User: The target is a DUF2284 domain-containing protein from Tissierellia bacterium.

Target sequence: MFVFRLIPIKTLIDASYEPLRVLGYCKSCPNYNRNYSCPDHAFSTEHYLNRFEYALIVKHSLMLPQGLLQADFFLSSRRRIDPLLMKLENHFQAEALLPGCCHNCHTDCSKLTFEDCCHPELRRYSLESLGIDINKMLQAFFAVPLQFLDDRITLVYGFLLHKMPPASIQAQLESELKSIDC

Starting minibinder: GVLEILKEILKKVEKTPAPEEEKKELRDLIEEYEKSGDESSLKKVKEFFNKMGYAGLAFRTILDVEERQRNQ

The two are predicted to dock like this:
Amino acid sequence: MFVFRLIPIKTLIDASYEPLRVLGYCKSCPNYNRNYSCPDHAFSTEHYLNRFEYALIVKHSLMLPQGLLQADFFLSSRRRIDPLLMKLENHFQAEALLPGCCHNCHTDCSKLTFEDCCHPELRRYSLESLGIDINKMLQAFFAVPLQFLDDRITLVYGFLLHKMPPASIQAQLESELKSIDC
Amino acid sequence: GVLEILKEILKKVEKTPAPEEEKKELRDLIEEYEKSGDESSLKKVKEFFNKMGYAGLAFRTILDVEERQRNQ
């Protein structure tokens, strides 16, 4: 099930930008500091967000198949979603917001060897990586908390947009998303 | 077990720059579960994990693995 929101960047920041809190919890994660798309960044995440005028955000709820671990199903679902987001960037004149860490290189990130990012042109961020508290964002704009329930997962992704998109952007994105679920 | 995993998670969170009031909230919730052992107190800890974003997903998965082993 998909729920879409088009949110002005200033409104998104005002409601949900919590970079220190988000960084603190990212540092507790086993995957911390293994990817150039993850904090701590060498740039201001607030300034980065303010380069855009809108975010088109998708809340995507999936039923967890019996016997699968939540983290495994999250990653496997991303294998279908991430390439679609990258594909649609030019059509939407947008920058993809991934559900999590950047996996666009299809290899281990060069950060693990302390080398520069091999493909900066493919590096993309998640809302969380850019300092957005996903739980607060969902409550403010979708009227629900972040819910990793025993029987489902939630992915949050979308696009950063430089200008007001055409009214059809949501229907186009929904059609593309349904085509990879089927 | 579950309590030992929760205590390890708390140790990791306490070493981060997360807000001190939130560290205290997590500590208090885990202590409540330690005293009661009941499902309602564990549910409150899991709800706190939801507020942690994707780190919380990782922690919920670790707990799920432990709970499956305990239930055979």

All structures and binding effects here are model predictions, not experimental findings.

What do N50W and M52L do to the binder?

Advisor: Predicted binding is weaker, so the starting design remains the incumbent. In binder helix 3, N50 only grazes the target, whereas W50 rests against target F148 and hydrogen-bonds to its backbone. L52 meets target Y25, as M52 does. However, binder R60 loses its packing with that same F148, and other contacts shift. Neither substitution can be blamed individually.

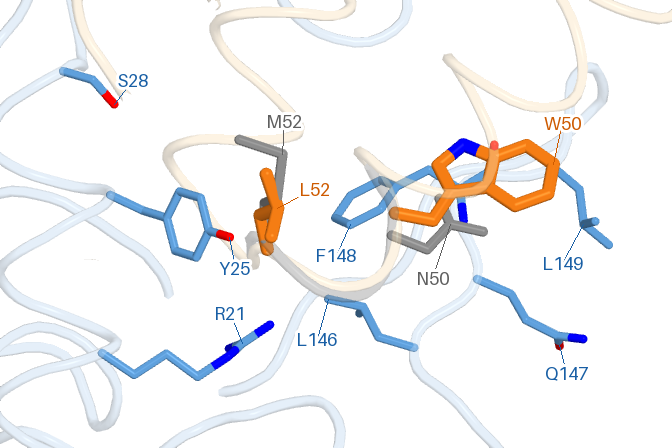
N50W and M52L near target Y25 and F148, with old side chains gray, new ones orange and target residues blue. Dashes in these pictures mark polar contacts in a single prediction; the text goes by what most predictions agree on, which may be fewer bonds.

User: What about P17V with F48W?

Advisor: This variant scores far below the incumbent and has no reliable placement on the target. The binder's loop residue P17 normally touches target G24, while F48 in helix 3 just brushes target Y25. Losing proline's rigidity or adding tryptophan's bulk could be responsible.

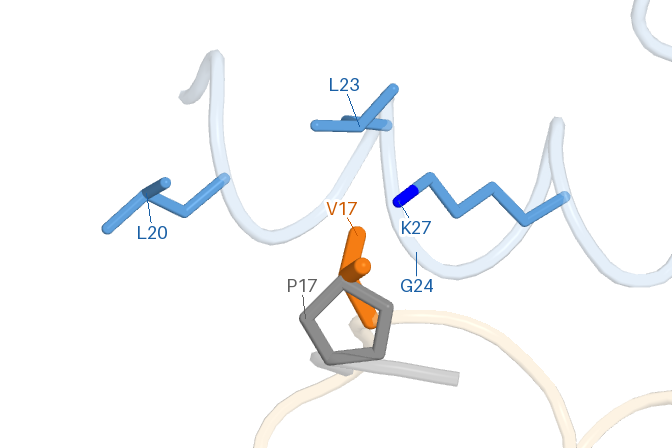
P17V, overlaid on the incumbent's pose, near target L23, G24 and K27.

User: And G53L alone?

Advisor: The modelled interface deteriorates sharply, leaving the binding position uncertain. Binder G53 sits in the loop before helix 4, marginally touching target E128, L146 and F148. There may be no room for a side chain, or the turn may need a backbone shape that glycine adopts easily.

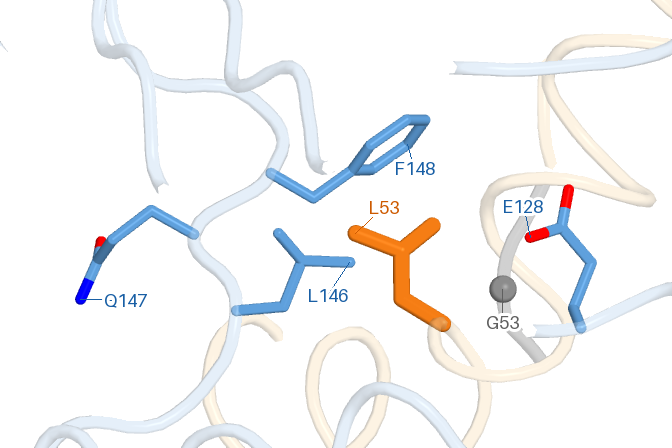
G53L beside target E128, L146 and F148.

User: How do K12D, A18S, E22K and K51R fare together?

Advisor: They are expected to reduce affinity greatly, and no dependable complex emerges. In the incumbent, K12 touches target S28, A18 lies against target G24 and Y25, and K51's backbone hydrogen-bonds to target R21. Binder E22, in helix 2, forms a salt bridge with R21 and a hydrogen bond with Y25. Reversing its charge beside an arginine is a plausible cause, though not an isolated one.

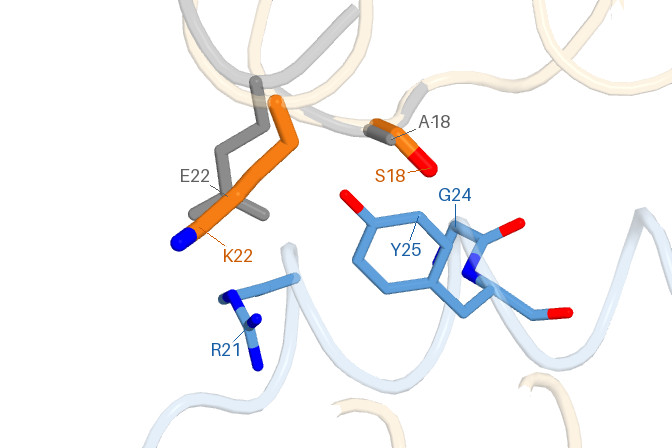
E22K and A18S, overlaid on the incumbent's pose, near target R21, G24 and Y25.

User: What happens with R68N?

Advisor: The variant scores below the incumbent. From binder helix 4, R68 hydrogen-bonds to the backbone of target G67 and L68 and lies along L69. N68 keeps no consistent contact, probably because it is too short to reach that loop.

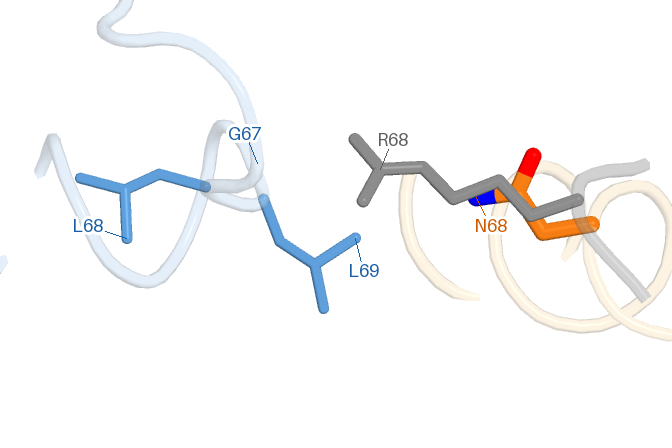
R68N near target G67, L68 and L69.

User: Suppose G53V is paired with R60N?

Advisor: Predicted binding is much weaker, with no trustworthy pose. The binder again loses its loop glycine, and also the helix 4 arginine that contacts target F148 and forms a salt bridge with D150. Given G53L, the valine might be enough, but its effect is not separated from R60N's.

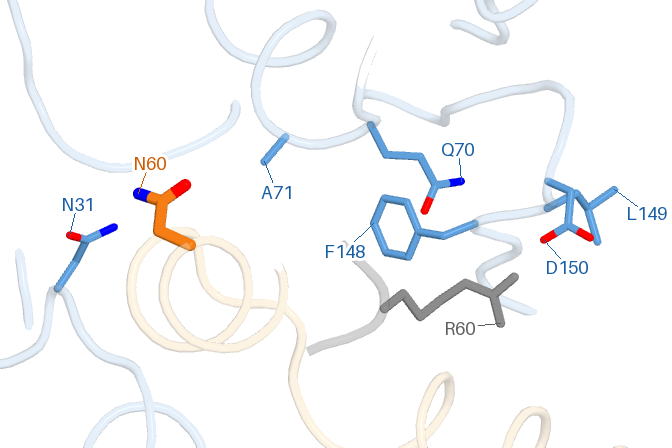
R60N, overlaid on the incumbent's pose, near target F148, L149 and D150.

User: What does V45I do?

Advisor: The modelled interface improves, making this the incumbent. Neither valine nor isoleucine at this helix 3 position holds a target contact, so direct contacts do not explain it. Elsewhere, binder N50 gains a hydrogen bond to the backbone of target L146, and binder Y54 meets target I134. The extra carbon may subtly adjust how the binder's helices sit.

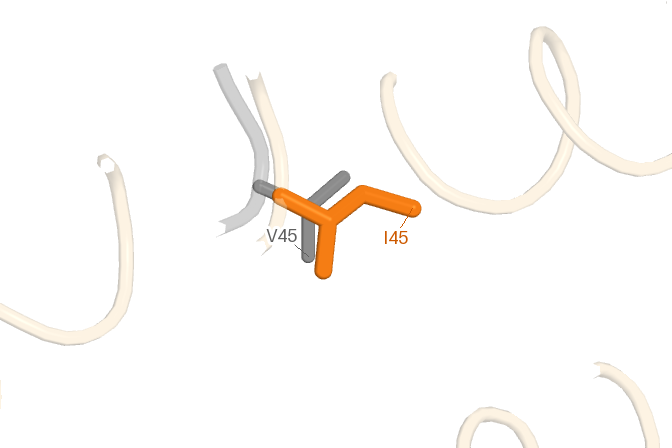
V45I, with no target residue close enough to draw.

User: How about R68W?

Advisor: A large drop in affinity is expected. Tryptophan keeps none of arginine's contacts with target G67, L68 and L69, and binder Y54 and L57 also lose contacts. Together with R68N, this suggests the loop suits a long, flexible hydrogen-bond donor, which bulk alone cannot replace.

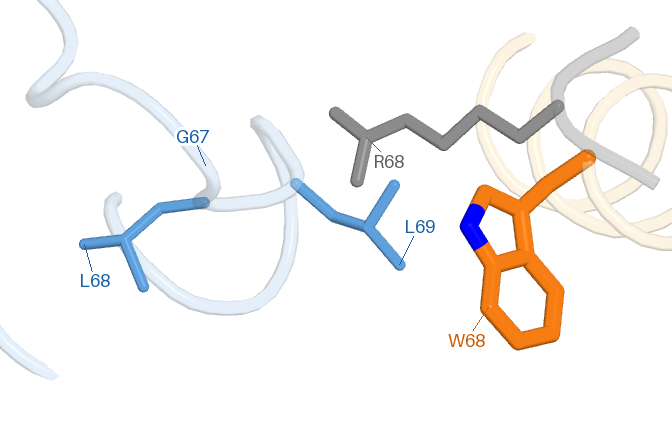
R68W near target G67, L68 and L69.

User: And T16S?

Advisor: Predicted binding is weaker. In the binder's first loop, serine preserves threonine's contact and hydrogen bond with target G24 but no longer touches K27 or S28. Threonine's methyl group appears to supply useful packing against this target helix.

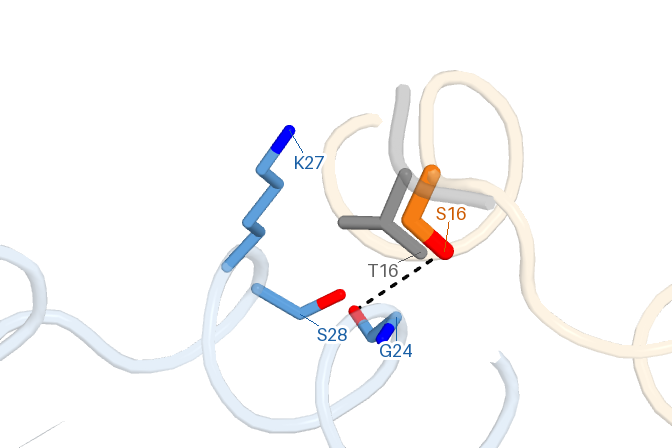
T16S beside target G24, K27 and S28.

User: What comes of P17S plus M52R?

Advisor: The pair scores far below the incumbent, and the binder's placement becomes unreliable. Serine replaces the proline beside target G24, while arginine replaces the methionine against target Y25. A looser loop or a charge at a hydrophobic contact could each account for it.

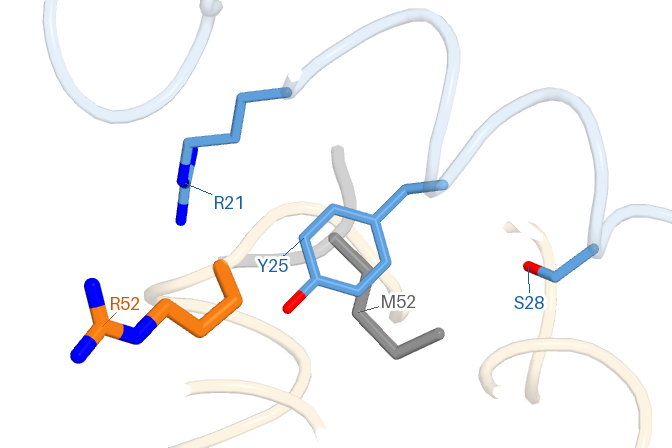
M52R, overlaid on the incumbent's pose, near target R21, Y25 and S28.

User: What about K12R and A18M?

Advisor: These are expected to enhance affinity, and both join the incumbent. In binder helix 1, R12 keeps lysine's contact with target S28 and also reaches P30. In the loop, M18 meets target G24 and Y25 as alanine does, perhaps with more hydrophobic surface. Binder P17 gains target L23, though binder T16 and N50 each lose a hydrogen bond. The credit cannot be divided between the substitutions.

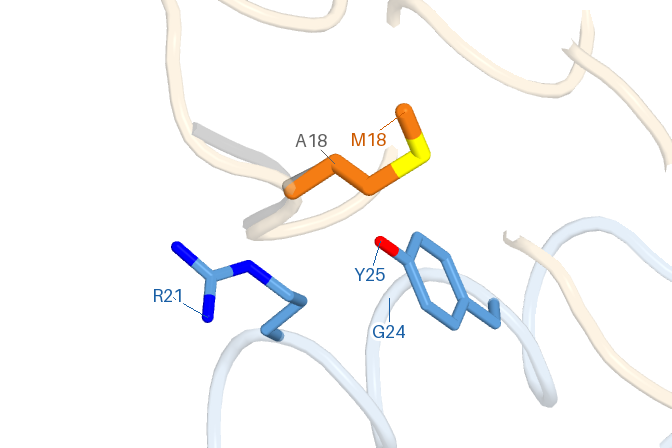
A18M near target R21, G24 and Y25.

User: How does the binder respond to A55S with T61I?

Advisor: The modelled interface deteriorates severely, with no convincing pose left. Both positions lie in helix 4. The incumbent's A55 touches target C29, while T61 contacts target L69 and A71 and hydrogen-bonds to A71's backbone. Isoleucine lacks threonine's hydroxyl, and serine makes a small nonpolar contact polar; either might matter.

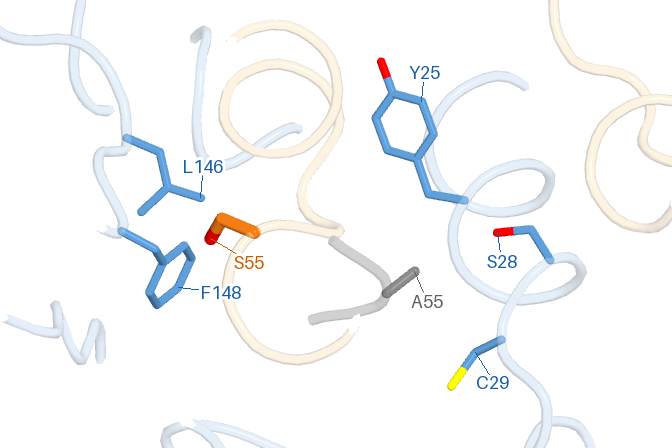
A55S, overlaid on the incumbent's pose, near target Y25, S28 and C29.

User: What if K43R, N50E, R60I and D64N come together?

Advisor: Predicted binding is stronger, and all four carry forward. In helix 3, R43 touches target L149 and forms a salt bridge with D150, where lysine has no lasting contact. E50 extends asparagine's contacts to cover target L146 through L149, hydrogen-bonding to the backbone of F148 and L149.

In helix 4, I60 gives up arginine's hydrogen bonds and D150 salt bridge but nestles against target F148 and L149. N64 trades aspartate's contact with target L69 for a hydrogen bond to Q70. R43 seems to take over the charge pairing while I60 supplies hydrophobic contact, although no substitution is tested alone.

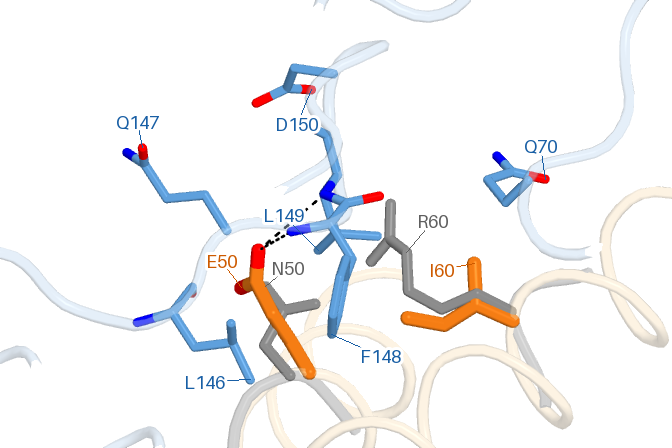
N50E and R60I near target Q70 and the stretch from L146 to D150.

User: And Y54L with N64H?

Advisor: This variant scores above the incumbent and replaces it. In helix 4, L54 retains tyrosine's contacts with target F74 and E128, including the hydrogen bond from its own backbone, but loses I134 and a hydrogen bond to V156's backbone. H64 keeps the hydrogen bond to target Q70 and adds packing against L69 and Q70. Tyrosine thus seems dispensable here, and histidine's ring may help, but their effects are not separated.

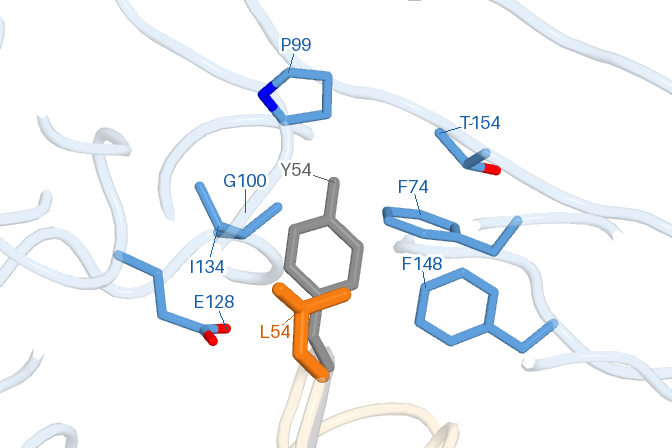
Y54L near target F74, E128 and I134.

User: What do T16I, P17A, A55V and I60R do?

Advisor: Predicted binding is far weaker, and the complex cannot be placed with confidence. The substitutions alter the binder loop lying against target L23, G24, K27 and S28, enlarge the alanine beside target Y25, and replace the isoleucine touching target Q70 and L149. Arginine at 60 is tolerated in earlier designs, but might now compete with binder R43 for target D150. The cause remains unresolved.

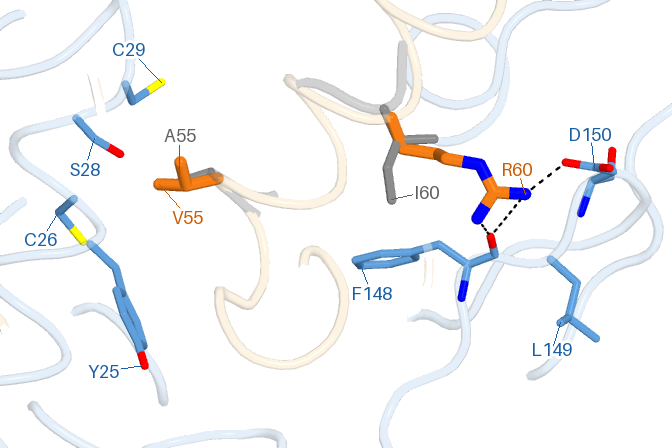
I60R and A55V, overlaid on the incumbent's pose, near target Y25, L149 and D150.

User: Which design comes out best, and what does this target want?

Advisor: The best carries K12R, A18M, K43R, V45I, N50E, Y54L, R60I and D64H relative to the start. It scores far above the starting design, with a confidently predicted interface.

Its sequence: GVLEILKEILKRVEKTPMPEEEKKELRDLIEEYEKSGDESSLRKIKEFFEKMGLAGLAFITILHVEERQRNQ

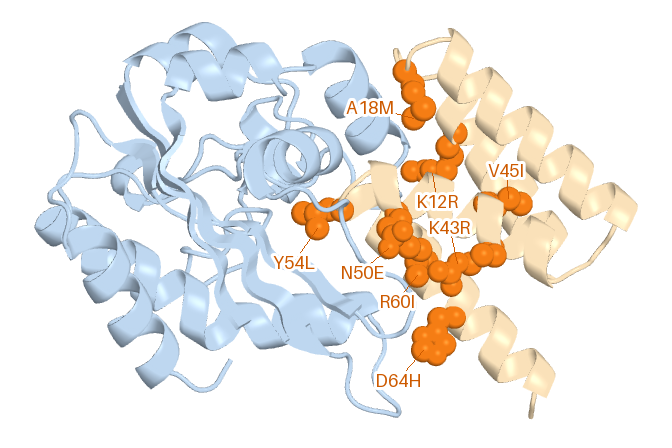
The final complex, with the target pale blue, the binder pale orange and changed side chains as orange spheres.

Along the target's R21 to P30 stretch, the predictions favor arginine at binder position 12, threonine at 16, nonpolar contacts from P17, M18, M52, A55 and F59, and an acidic E22 facing target R21.

Around target L146 to D150, they favor R43 for the salt bridge, E50 for backbone hydrogen bonds and hydrophobic I60 beside target L149. Binder L54 and L57 cover target F74, while T61, H64 and R68 combine packing with hydrogen bonds along target G67 to A71. Away from the interface, isoleucine is preferred to valine at binder position 45.

The clearest things to avoid are replacing binder G53 with a bulky residue, swapping R68 for asparagine or tryptophan, and trimming T16 to serine. Replacing P17 or A55, or reversing E22's charge, also looks risky, though that evidence comes only from combined substitutions.